Target, a helix-turn-helix transcriptional regulator from Raoultella: MGYMIKSDYHLPPLVFTAQEINALTLGLSWVCHNTDADFKRIAKSTLAKIHSVTPDKLKEHIEYQSLLTGPGERDEAFFPELRHAINHRHKVQIAYCAKNERRSSRVIWPVALVYMEECWLLAGWCELRKDFRHFRTDRIIQIALLADKYNESRIGLLRKWRAQKGLRLDDEY

Starting antibody Fv: VH: QVQLLQSGAELVRPGSSVKISCKASGYTFTDYNMHWVKQRPGQGLEWIGQISPDDGTTHYNGNFRDKATLTADKSSSTAYMHLSSLTSEDSAVYFCARGDLENQPLDYWGQGTLVTVSA VL: DIQMTQSPASLSVSVGETVTITCRASENIAFWLIWYQQKQGKSPQLLVYAADKLADGVPSRFSGSGSGTQYSLKINSLQSEDFGSYYCQHFFGGSLTFGAGTKLEIK

Predicted starting complex, target first:
């Protein structure tokens, strides 16, 4: 609860085409299928808001979706904690079991959760390696949210990460 | 061979302060954290805090945040602990111990420094 | 903070017996658990790290086990040099906490 968007904050009036509504509905359906229970609830609430303010003529376009999402199979353990840490710049200690079953402990400055075809990745600055690293969330055994916050802005770290690693994101999976 | 050599025993008055040293040899001083541990006579081990000699970053047990101050001197490979406002409860053996940056165990320990606080 | 409950507090046993010391954490600490031995008048020495990995030079009669919140140190065929105090320790969340210790004495 660091920064606050007011609970009653309203967007200015927006006009959407039927195809824009289709894209929004597909994205929110993806969130419903691929994220933790808390974020699924937020996505369902957002879908309900969009549906309630959509003109009746356009509601049928939501109901006639030709773009569908399958059920999610990704490990979503720790996602509420990881989203909280990213949003509030908390350091996170992780217990990690790599592909070769080597166990390690790392302190990470998390900057993003990255959806990939086979897994989710936690992207962050690794204190041990003094470099940006990627960790499959399905290989994280346990996390501990630290009270300590890292000093750099998250946006600044994200820009550095994208400059060094972003083009290679697909190559590293 | 890794060695941690601590300064000698201290006899001090209540209300005063003491500074204990821990000289490291046999490894690259800045590659590891230095930890400090308290042990009162006949009692168990209590973690005080740690310092990273590379950048001076410290973390403390909350019970010691107002009691202990950790510093390190890279040029002499020496870690220091300053204890302030001493009371009889501070009478103990104090150990330094090395821990790696992956939060591995305290693998090498100093010989201990006895601090006795006596009126 | 995570609490460590170590039991028993003391144990009187004979050479050759098998001893098990336990440590319970108030939260899941994964494999972030360590065991130390301290002989009287000496500094602690590392025995086991990462819950079940023996430190270099530790005799194979020592073994660590456990996961989650429950951990054990086992000493098979106790030797006279094994008497002393044993402490578990975690380093969960950037903080270190020791168990209260187990004093192992000759019967």

The site examined here comprised target strand residues Q93, A95, Y96, R103 to R106, K130 and I141 to A144, with loop residues L128, L146 and D148. Binder residues are marked heavy or light and numbered sequentially along each chain. No affinities were measured, and every structure and outcome below is a prediction. The starting Fv could not be placed reliably on the target and served as the first incumbent, the best design so far.

## Trial 1: light G93→P

The predicted effect of light G93→P, in CDR-L3, was negative. Proline restricts a backbone that glycine leaves flexible, but neither design had a dependable pose, so contacts could not explain the loss.

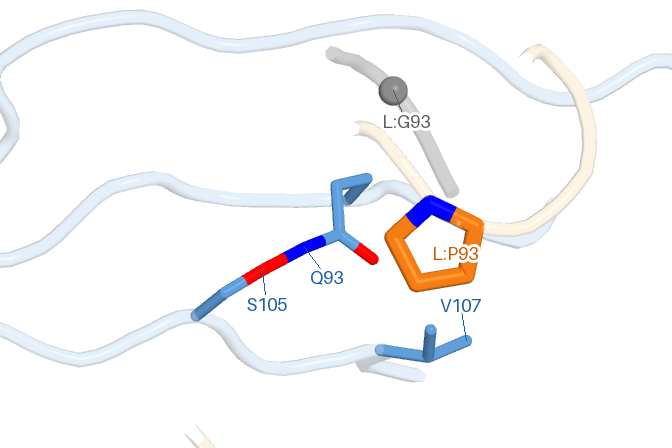
Light G93→P near target Q93, S105 and V107, with the old binder laid onto the new pose (old side chain gray, new orange, target residues blue). The close-ups each come from a single predicted structure, whose polar contacts are dashed; only those that persist from model to model count as bonds in the text.

## Trial 2: light F92→W

With light F92→W, also in CDR-L3, computed binding went down. The larger aromatic side chain left the placement unresolved, and the starting design was retained.

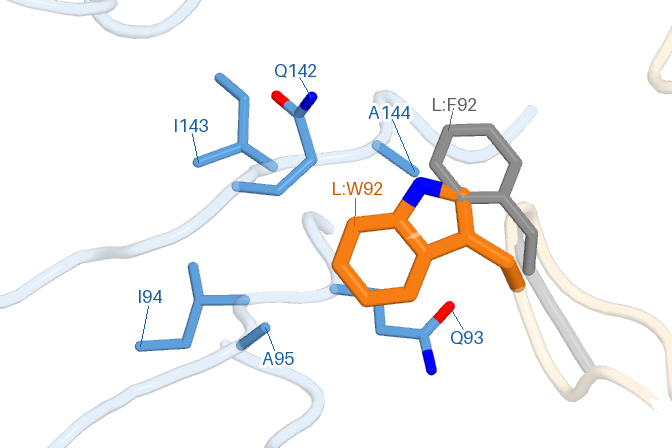
Light F92→W beside target Q93 to A95 and Q142 to A144.

## Trial 3: heavy L101→R/light F31→L

The pair heavy L101→R/light F31→L was predicted to bind worse. It added a charge to CDR-H3 and removed an aromatic ring from CDR-L1. Without a credible pose or separate variants, neither substitution could be blamed.

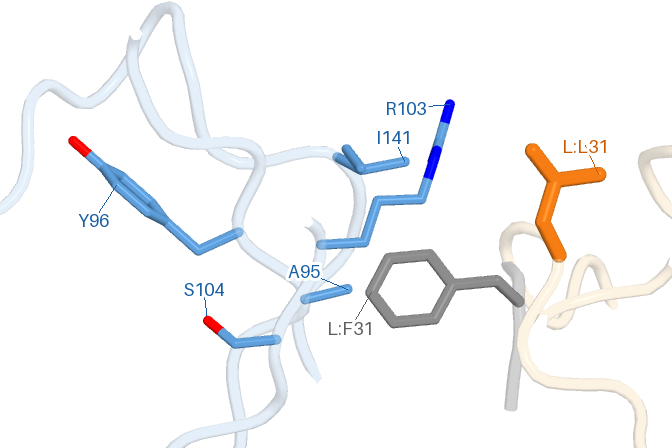
Light F31→L with target A95, Y96, R103, S104 and I141.

## Trial 4: light D52→P

Light D52→P lowered computed binding. CDR-L2 lost a carboxylate and acquired a backbone constraint, but the complex remained too uncertain to show which mattered.

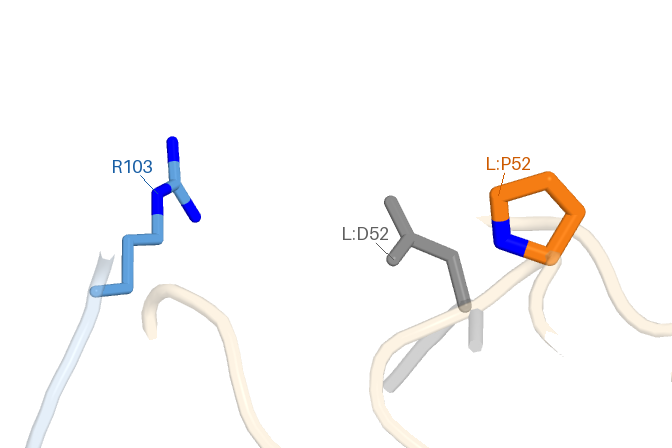
Light D52→P near target R103.

## Trial 5: light D52→W

Light D52→W also had a negative predicted effect, again without a reliable placement. That two very different replacements both lost suggested some value in the aspartate itself.

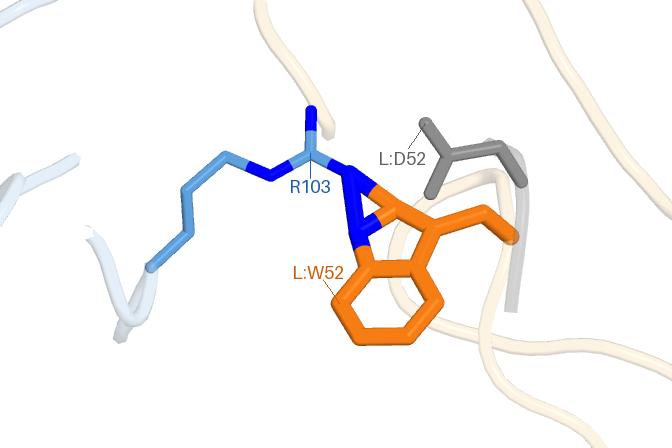
Light D52→W near target R103.

## Trial 6: light F92→Y

The light F92→Y variant was predicted to bind far better and became the incumbent. A defined pose emerged, in which light Y92 rested against target A144. Tyrosine keeps the phenylalanine ring and adds a hydroxyl capable of hydrogen bonding. Because tryptophan had lost here, that polar tip was a likelier explanation than added bulk.

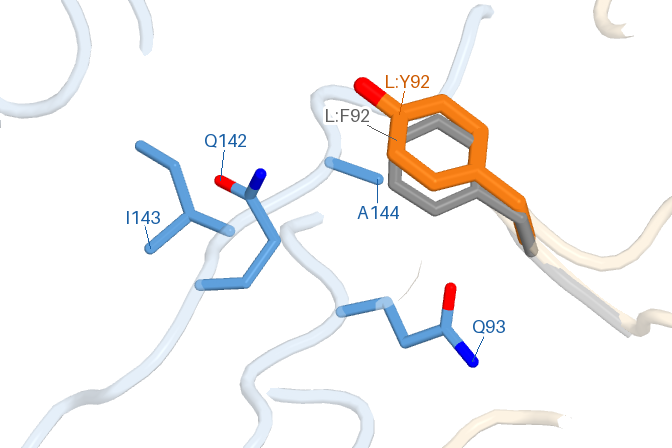
Light F92→Y with target Q93 and Q142 to A144.

## Trial 7: light K53→E

Light K53→E left computed binding essentially unchanged and was not kept. In CDR-L2, the lysine had lain close to the similarly charged target R103, whereas glutamate formed a salt bridge with it. Heavy N103 also gained a hydrogen bond to the target S105 backbone. These apparently favorable contacts did not explain the flat result.

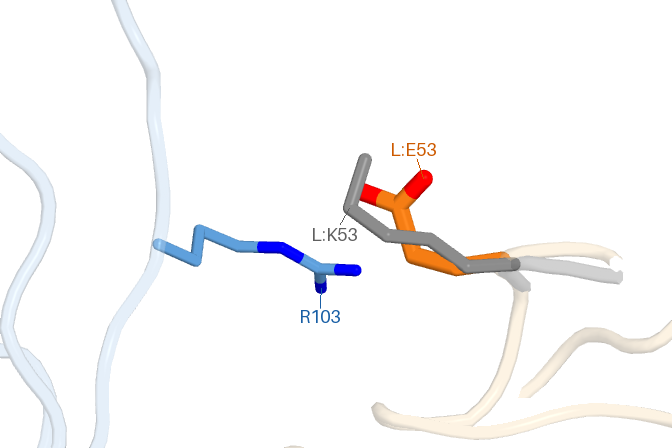
Light K53→E beside target R103.

## Trial 8: light D52→S/G94→R

Computed binding fell sharply with light D52→S/G94→R. In the incumbent, light D52 formed a salt bridge with target R103, and light G94 in CDR-L3 grazed target Q93 and L146. The variant could no longer be placed reliably. Loss of the charge pair, crowding by arginine, or both could have been responsible.

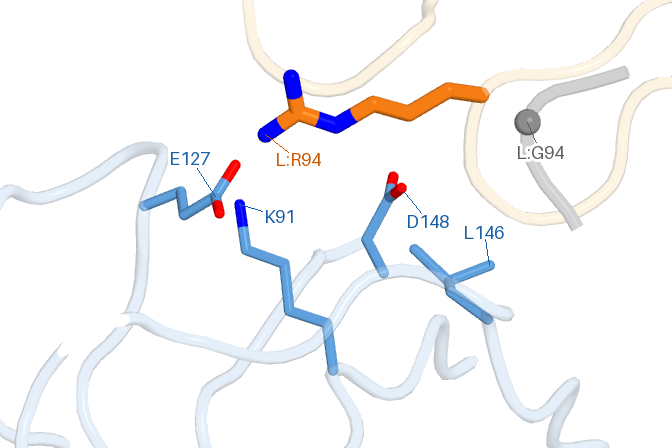
Light G94→R near target K91, E127, L146 and D148, with the variant laid onto the earlier design's pose.

## Trial 9: heavy L101→Q/light Y92→F

For heavy L101→Q/light Y92→F, the predicted effect was negative. Heavy L101 had packed against target L128, while glutamine only brushed target S105 and L128. The restored light F92 lay against target Q142 and A144 but lacked the hydroxyl. Trial 6 made that reversion a plausible cause, although this pair did not isolate it.

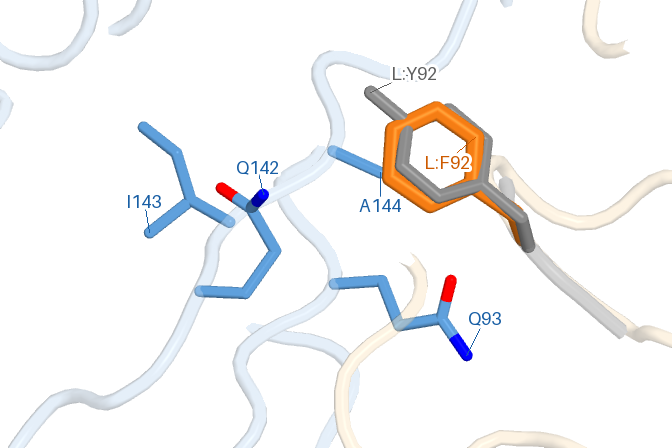
Light Y92→F with target Q93 and Q142 to A144.

## Trial 10: heavy Q104→L/light A50→V

The combination heavy Q104→L/light A50→V was predicted to bind worse. Heavy Q104, in CDR-H3, had no persistent target contact, and leucine made only a marginal one with target Q93. Light V50, in CDR-L2, kept alanine's backbone hydrogen bond to target R103. Elsewhere, light W32 gained packing against target S105, and the light G94 backbone bonded to target Q93. The contacts offered no clear reason for the decline.

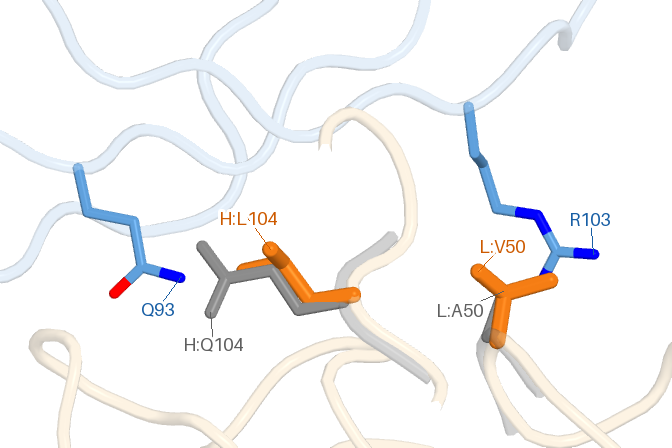
Light A50→V and heavy Q104→L with target Q93 and R103.

## Trial 11: light W32→L

Light W32→L had a large negative predicted effect. This CDR-L1 tryptophan had spanned target Q93 to A95 and Q142 to A144, and had hydrogen-bonded to target S105. With leucine, no dependable pose remained. In this background, the broad indole appeared to anchor the Fv across the strands.

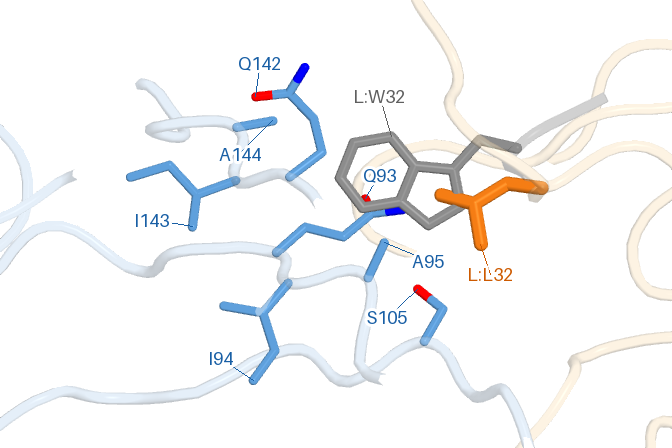
Light W32→L among target Q93 to A95, S105 and Q142 to A144.

## Trial 12: light A30→G

Light A30→G, in CDR-L1, made no appreciable difference to predicted binding. Alanine had skimmed target A95, I141 and Q142, and glycine kept faint contact with the latter two. Light F31 gained packing against target Y96. The methyl group seemed dispensable, but the incumbent stayed, still carrying only light F92→Y.

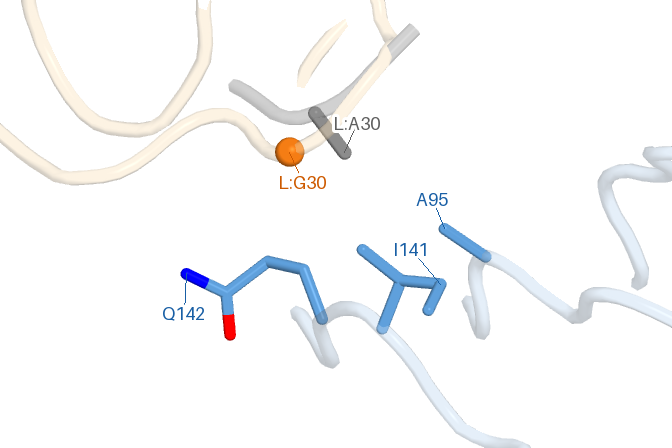
Light A30→G near target A95, I141 and Q142.

## Trial 13: light A50→V

With light A50→V alone, computed binding went up, and the substitution was carried forward. Its backbone hydrogen bond to target R103 persisted. Heavy N103 gained a hydrogen bond to the target R103 backbone, and light F31 exchanged packing against target I141 for target Y96. The branched side chain may have adjusted how neighboring loops sat. By comparison, heavy Q104→L was the likely liability in trial 10.

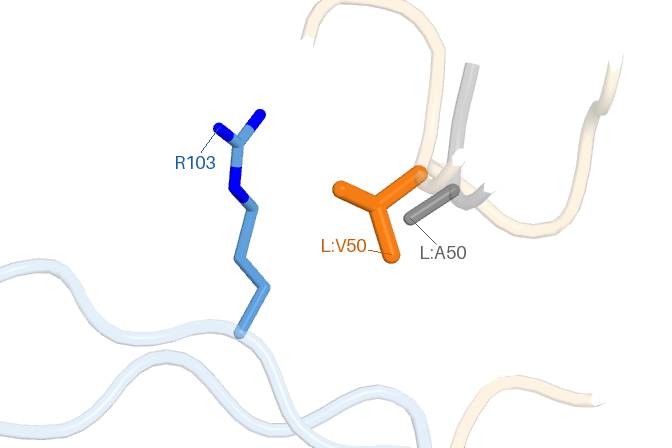
Light A50→V beside target R103.

## Trial 14: light A30→G/W32→L

The light A30→G/W32→L variant was predicted to bind better and replaced the incumbent. Both positions lost contact: light A30 had packed against target I141 and Q142, which glycine merely grazed, and light L32 retained only target Q93 and A95 from the tryptophan's footprint. The gains lay elsewhere, as heavy H59 settled against target D148, light F31 against target I141, and light Y92 against target Q142.

The smaller residues may together have let their neighbors seat more closely. Leucine had been strongly disfavored in trial 11, so its acceptance here presumably depended on light G30, light V50 or both.

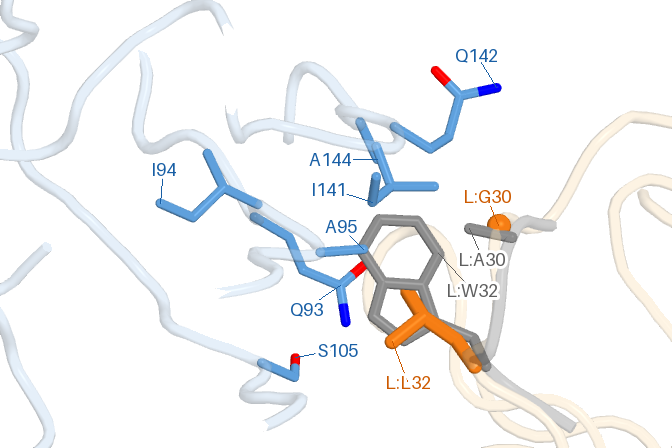
Light A30→G/W32→L with target Q93 to A95, S105, I141, Q142 and A144.

## Trial 15: heavy L101→Q

The predicted effect of heavy L101→Q was neutral, and the incumbent was retained. Leucine and glutamine each made only glancing contact with target S105 and L128, although the variant lost the packing of heavy H59 against target D148. This tolerance pointed to light Y92→F as the cost in trial 9, with the caveat that the background had changed.

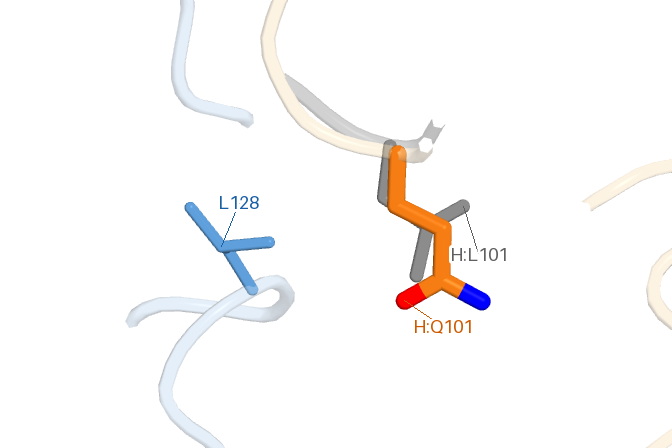
Heavy L101→Q near target L128.

## Final design and target preferences

The best design came from trial 14 and carried light A30→G/W32→L/A50→V/F92→Y: VH: QVQLLQSGAELVRPGSSVKISCKASGYTFTDYNMHWVKQRPGQGLEWIGQISPDDGTTHYNGNFRDKATLTADKSSSTAYMHLSSLTSEDSAVYFCARGDLENQPLDYWGQGTLVTVSA VL: DIQMTQSPASLSVSVGETVTITCRASENIGFLLIWYQQKQGKSPQLLVYVADKLADGVPSRFSGSGSGTQYSLKINSLQSEDFGSYYCQHFYGGSLTFGAGTKLEIK

It was predicted to bind far better than the starting Fv, with moderate confidence in the modelled interface.

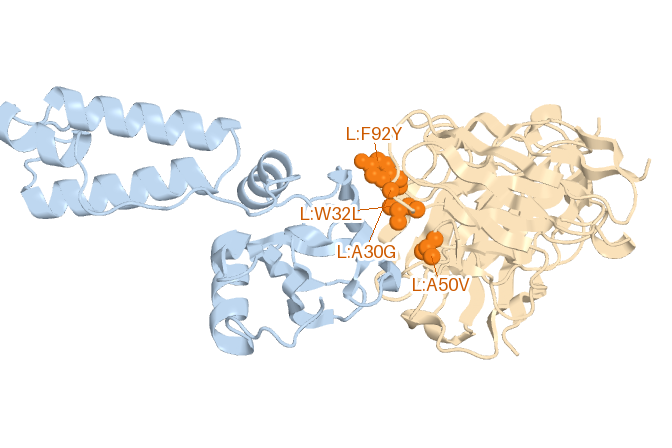
The whole final complex, with the target pale blue, the binder pale orange and side chains that differ from the start as orange spheres.

The predictions favored aromatic and aliphatic light-chain residues lying across the target's strands. Light Y92 covered target Q142 to A144 and hydrogen-bonded to the target I143 backbone, consistent with the preference for tyrosine. Light F31 lay against target A95, Y96, R103, S104 and I141, while light L32 met target Q93 and A95. The backbones of light F91 and G93 both bonded to target Q93.

Acidic and polar partners suited the rest of the modelled site. Target R103 formed a salt bridge with light D52 and engaged light V50, where a small branched hydrophobe was preferred to alanine. Heavy E102 paired with target R106 and bonded to target S104, heavy N103 bonded to the backbone of target R103 and S105, and heavy H59 bonded to target D148. These heavy-chain positions were never varied.

The predictions argued against phenylalanine or tryptophan at light 92, proline at light 93, replacement of light D52 and, by inference, leucine at heavy 104. An extra acid at light 53 brought no computed benefit. Shrinking light W32 to leucine was favored only in the company of light G30 and V50.